Single-residue edits to a minibinder against a ubiquitin-like domain-containing protein

The target is a ubiquitin-like domain-containing protein from Mesangiospermae.

Target sequence, possibly a single domain of the protein: MIEVVLNDRLGKKVRVKCNEDDTIGDLKKLVAAQTGTRADKIRIQKWYTIYKDHITLKDYEIHDGMGLELYYN

Starting sequence of the 83-residue minibinder: SARAVFRSFRRIQRLVKNGGDSLDERAVMRLFRALRQAFFAQIFIAGRAGDERLVERLNDALDRFLELVREFVRRARRRRRRQ

The predicted pose of the binder on its target:
């Protein structure tokens, strides 16, 4: 169980509890549920690394407390 | 450099494909960790330079590389269970 912090373009923070073994797609679904948005309209990245849906948080080395960038398509 | 990252990825793909069960698992995993970090670094450098096409190419290659890592781990686990 880890917590990631997603920062949107307006400076709002979304804190999401998840598992390292979750995929980015799973994370998008959690974010969508928490924010009332659509998972397929969500892009998550860190700096210039664009996180792909089928890859796990662990494989991207996303750790507890890590700040990620949240964009909507 | 980004060229070095792409070249290293092709080399490790061939190593994993051709090496089969004779590969030193720990050594390969160390190579994977090093290359993963090189991908992150080159993506950052390309992004800072405004090279959007290279950023896209590197991100796509990173995706394929991480799939290779996952498959290698799965195969290693299967080999250990059978032995």
């Amino acid at each position: 169980m880890i917590e990631v912090v997603l920062n949107d373009r307006l400076g709002k923070k979304v804190r999401v509890k998840c598992n390292e073994d979750d995929t980015i797609g799973d994370l998008k679904k959690l974010v969508a549920a928490q924010t009332g948005t659509r998972a397929d309209k969500i892009r998550i990245q860190k700096w210039y690394t664009i996180y792909k849906d089928h890859i796990t948080l662990k494989d991207y080395e996303i750790h507890d407390g890590m700040g990620l960038e949240l964009y909507y398509n | 450099s980004a060229r070095a990252v792409f070249r290293s990825f092709r080399r490790i793909q061939r190593l994993v494909k051709n090496g089969g069960d004779s590969l030193d698992e720990r050594a390969v995993m160390r190579l994977f960790r090093a290359l993963r970090q090189a991908f992150f670094a080159q993506i950052f450098i390309a992004g800072r330079a405004g090279d959007e096409r290279l950023v896209e190419r590197l991100n796509d290659a990173l995706d394929r590389f991480l799939e290779l890592v996952r498959e290698f781990v799965r195969r290693a686990r299967r080999r250990r269970r059978r032995q």

Every structure and binding effect described here is a computational prediction, not a measurement.

The first mutant carries N59D, in helix 3 of the binder, and its predicted affinity falls far below that of the starting design. Binder Asn59 forms hydrogen bonds to the backbone of target loop residues Tyr48 and Ile50 and rests against Ile50. With Asp there, the binder cannot be placed reliably on the target. Asp is nearly the same shape as Asn, but it exchanges a hydrogen-bond donor for a negatively charged oxygen, which probably suits this stretch of backbone poorly. The starting design remains the parent, meaning the best design so far and the one on which the next edit is made.

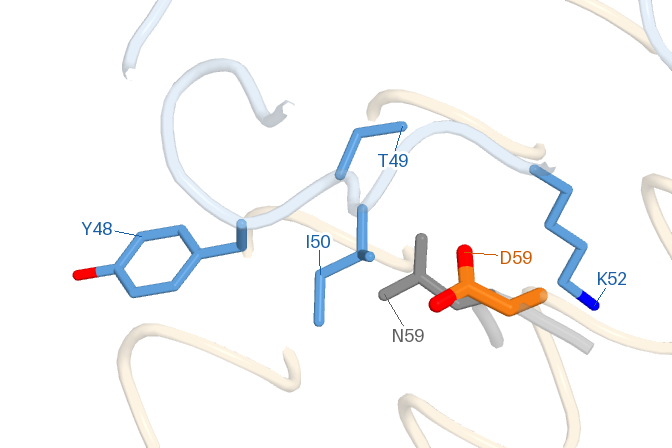
Close-up of N59D, with the old side chain in gray, the new one in orange, and target Tyr48, Thr49, Ile50 and Lys52 in blue. These views use one predicted model apiece and draw its polar contacts as dashes; the text goes by what most predictions agree on, which may be fewer bonds.

With E67V, also in helix 3, computed binding goes up. Binder Glu67 has no persistent contact with the target, whereas Val67 just grazes target His54 and Ile55. A small nonpolar side chain may be a better neighbor for Ile55 than a carboxylate is, although so light a contact explains the gain only in part. The edit is kept, and this mutant becomes the parent.

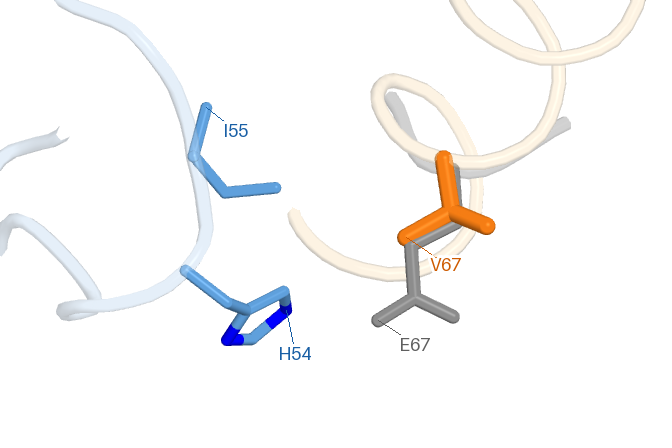
The E67V edit beside target His54 and Ile55.

V73T, farther along helix 3, leaves predicted affinity about where it was. Neither Val nor the similarly shaped but more polar Thr engages the target from this binder position, so the new hydroxyl has no evident part to play at the interface. The parent keeps Val73.

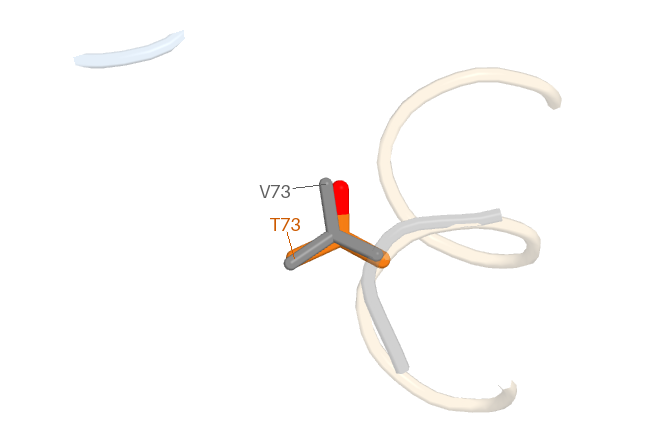
The V73T edit, with no target residue near enough to be drawn.

The next mutant returns to binder position 59 with N59K, which is predicted to be very harmful. The parent's Asn59 is hydrogen-bonded to the backbone of target Tyr48 and Ile50, but the Lys mutant has no dependable bound arrangement. Lys can donate hydrogen bonds, yet it is charged and much longer than Asn. Together with N59D, this suggests that the site needs a short, neutral amide that fits the target backbone closely. Asn59 stays.

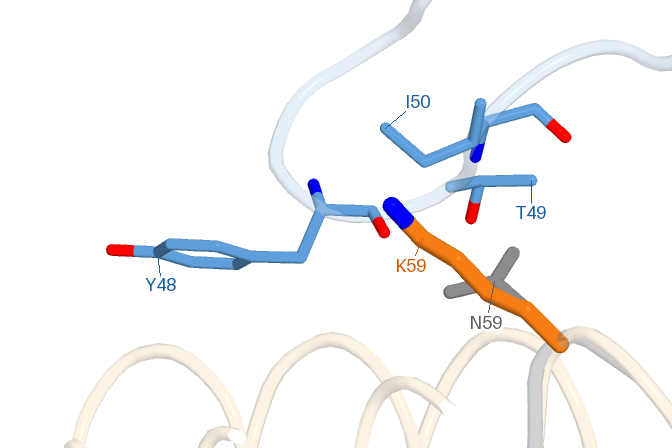
The N59K mutant laid onto the parent's pose, with target Tyr48, Thr49 and Ile50.

R48K, in helix 2, is predicted to be harmless, though it brings no gain. Binder Arg48 lies against target Tyr48, and Lys48 does the same, so either long, basic side chain seems able to cover the aromatic ring. Elsewhere, binder Arg36 loses a hydrogen bond to the backbone of target Asp59 at no apparent net cost. The edit is not carried forward.

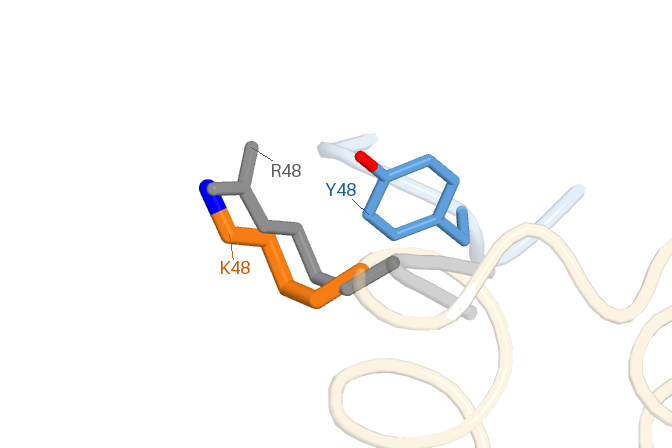
The R48K edit next to target Tyr48.

Computed binding holds roughly steady with D63K, a charge reversal in helix 3. In the parent, binder Asp63 leans on target Lys52 and forms a hydrogen bond to target His54. Lys63 gives up that bond, stays against Lys52 and reaches target Ile55. New packing also appears between binder Asn59 and target Thr49, and between binder Leu62 and target Tyr60. These additions may offset the lost bond and the positive charge placed near Lys52. The parent is unchanged.

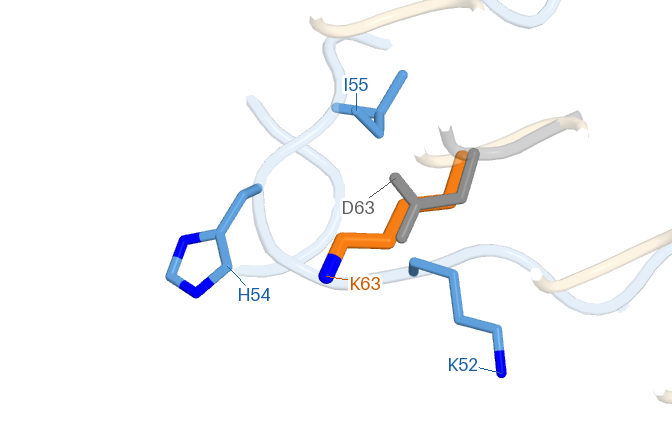
The D63K edit with target Lys52, His54 and Ile55.

For G47I, in helix 2, predicted affinity falls sharply. Binder Gly47 makes only a glancing contact with target Tyr48, and with Ile in its place no well-defined complex emerges. Nearby binder residues Ile43, Phe44 and Arg48 all meet the same tyrosine, so the absence of a side chain at position 47 probably leaves room for its ring. A bulky, branched Ile would crowd that space. The parent retains Gly47.

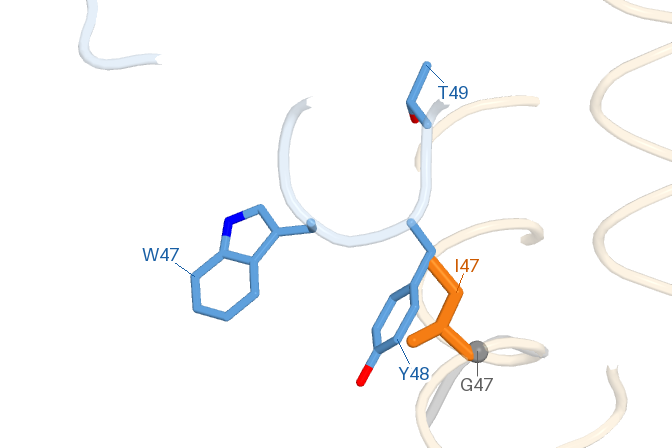
The G47I mutant superimposed on the parent's pose, with target Trp47, Tyr48 and Thr49.

The helix 3 edit L66H is predicted to be strongly harmful. Binder Leu66 sits against target Ile55, Asp59 and Tyr60. His66 touches the same residues and adds a hydrogen bond to the backbone of target Asp59, while binder Asn59 loses its packing against target Ile50. A polar imidazole is probably a poor substitute for Leu on the largely nonpolar surface of Ile55 and Tyr60, and it may also disturb the fit farther along the helix. An added hydrogen bond is thus no guarantee of a better design. Leu66 is retained.

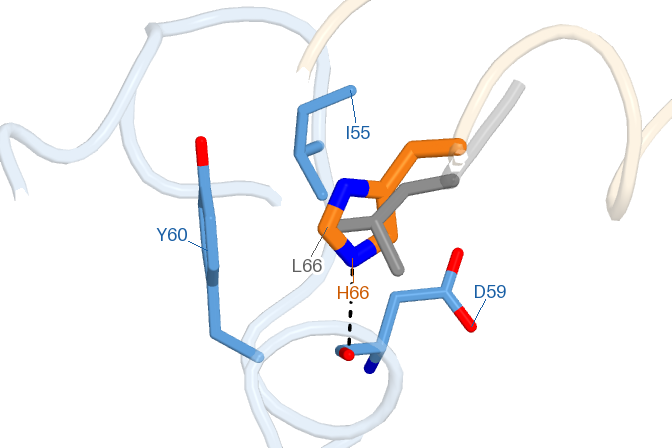
The L66H edit among target Ile55, Asp59 and Tyr60.

When R36Y is introduced into helix 2, computed binding goes down by a wide margin. Binder Arg36 lies along target Glu61, forms a salt bridge with it, and donates a hydrogen bond to the backbone of target Asp59. Tyr36 still touches Glu61 and bonds to the backbone of target Asp59 and Tyr60, but it cannot supply the charge pair. Its neighbors change too: binder Gln37 loses its hydrogen bond to target Glu61, and binder Phe40 comes away from target Tyr60. The decline plausibly reflects both the missing salt bridge and this local rearrangement. The edit is discarded.

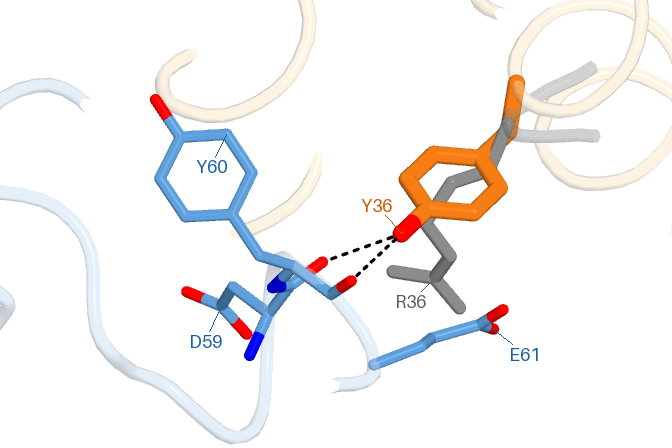
The R36Y edit with target Asp59, Tyr60 and Glu61.

D60Q, in helix 3, makes little difference to predicted affinity. Binder Asp60 forms a salt bridge with target Lys52, whereas the neutral Gln60 has no lasting contact with the target. This charge pair therefore seems to contribute little, as is common when water competes well for both partners. Asp60 remains in the parent.

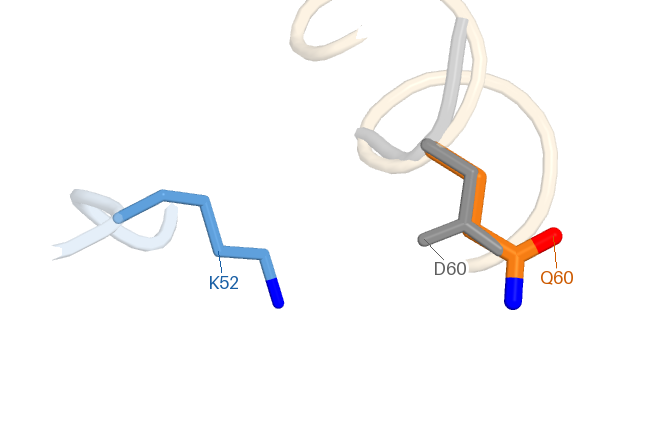
The D60Q edit near target Lys52.

Binder position 47 is edited again in G47S, and computed binding goes down steeply. Where the parent's Gly47 lightly brushes target Tyr48, the Ser mutant yields no trustworthy placement on the target. Ser is small and polar while Ile is large and nonpolar, yet their outcomes are alike. The simplest inference is that even a small side chain obstructs the close approach of helix 2 to Tyr48. Gly47 again stays.

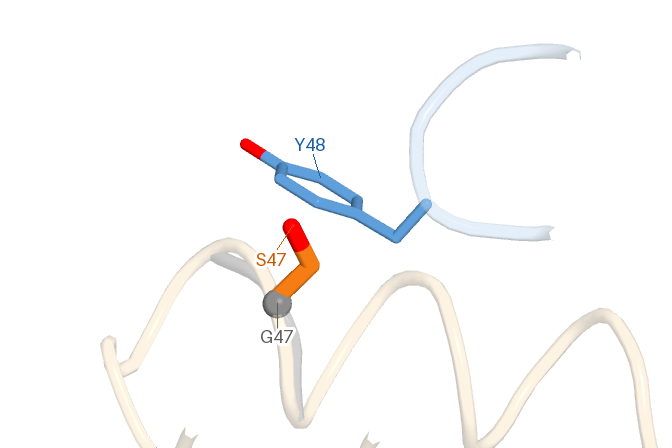
The G47S mutant overlaid on the parent's pose, with target Tyr48.

With D63E, in helix 3, predicted affinity rises. Like Asp63, binder Glu63 rests on target Lys52 and forms a hydrogen bond to target His54, but it also makes a salt bridge with Lys52 and packs against His54. The extra methylene group probably lets the carboxylate reach both partners well. Binder Leu62 gains contact with target Tyr60 too, but that also happens in D63K without a net benefit, which points to the contacts of Glu63 itself as the likelier cause. This mutant, carrying both E67V and D63E, becomes the parent.

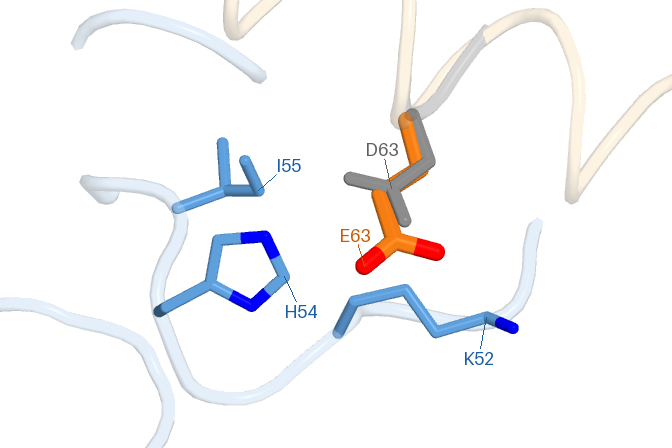
The D63E edit beside target Lys52, His54 and Ile55.

N18Q, in helix 1, is predicted to be neither helpful nor harmful relative to the new parent. This edit also lengthens a side chain by a methylene group, but binder Asn18 has no steady partner on the target and Gln18 finds none. It is not adopted.

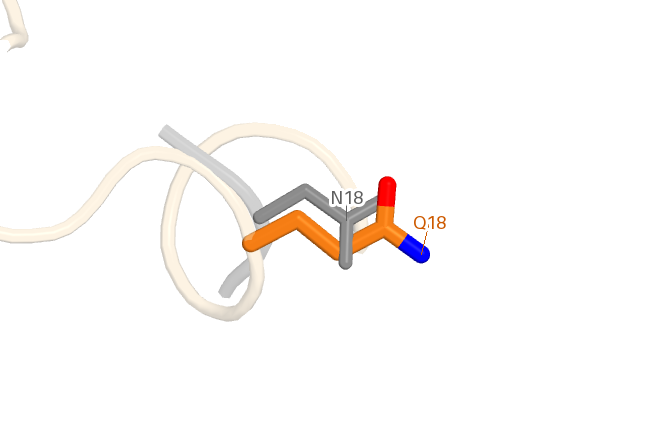
The N18Q edit, with no target residue close enough to appear.

Computed binding is about the same after V5T, another helix 1 edit. Binder position 5 stays out of the interface with either Val or Thr, and the added polarity appears to be tolerated. The parent keeps Val5.

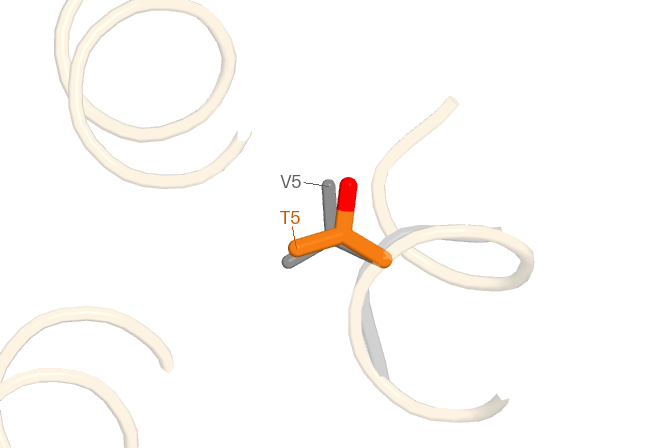
The V5T edit, too far from the target for any of its residues to be drawn.

R74D reverses a charge in helix 3 and leaves predicted affinity essentially level. Neither binder Arg74 nor its replacement holds a contact with the target, which probably explains why so large a chemical change has so little effect. The edit is not kept.

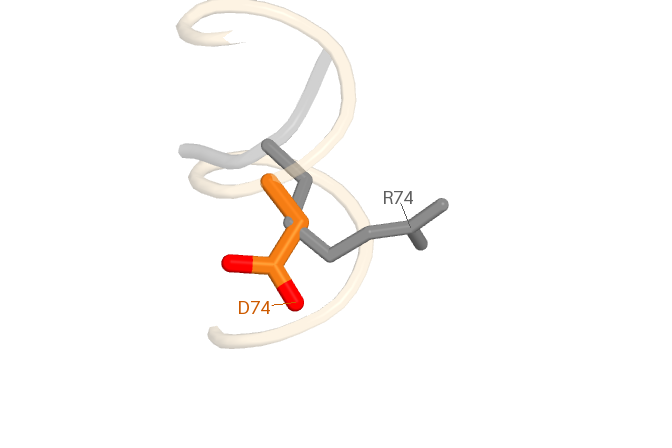
The R74D edit, shown with no target residue nearby.

S1G, in the loop at the binder's N-terminus, is predicted to be harmless and without benefit. Ser1 makes no consistent contact with the target, and neither does Gly1. The parent stands.

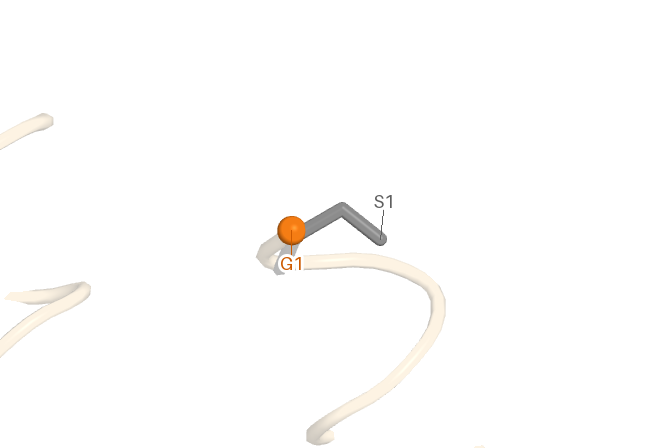
The S1G edit, with no target residue within drawing distance.

The best design overall is the starting minibinder with E67V and D63E. Its predicted affinity is far higher than that of the starting design, and its interface is modelled with confidence.

Final sequence: SARAVFRSFRRIQRLVKNGGDSLDERAVMRLFRALRQAFFAQIFIAGRAGDERLVERLNDALERFLVLVREFVRRARRRRRRQ

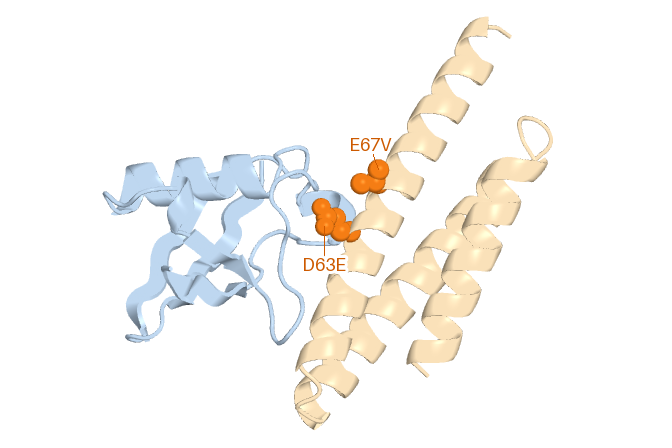
The whole final complex, with the target in pale blue, the binder in pale orange, and the edited side chains Glu63 and Val67 as orange spheres.

The predictions favor a binder that lays helices 2 and 3 across the target segment from Trp47 to Glu61. At one end of this site, binder Ile43, Phe44 and Arg48 gather around target Tyr48, with Phe44 also meeting target Trp47. Lys serves about as well as Arg at binder position 48, but position 47 favors Gly, apparently for the space it leaves. Binder position 59 favors Asn, whose neutral amide bonds to the backbone of target Tyr48 and Ile50.

Toward the other end, the favored design combines nonpolar packing with matched charges. Binder Phe40, Leu62 and Leu66 cover target Tyr60, and Leu66 extends to target Ile55, where binder Val67 is preferred to Glu as a neighbor. Binder Arg36 pairs with target Glu61, and binder Glu63 has the charge and reach to engage target Lys52 and His54. In the final model, binder Gln37 also bonds to target Glu61, while binder Arg70 bonds to target Thr56 and pairs with target Asp59. The roles of binder Gln37, Phe40, Ile43, Phe44, Leu62 and Arg70 rest on modelled contacts alone, since no mutant alters them.

On the binder, the predictions argue against a side chain at position 47, a charged residue at 59, a polar ring in place of Leu66, and an uncharged aromatic in place of Arg36. They are largely indifferent to the salt bridge from binder Asp60 and to the edits tried at binder positions 1, 5, 18, 73 and 74, away from the interface. What they favor is keeping the closely fitted residues while adjusting side-chain length and polarity opposite target Lys52, His54 and Ile55.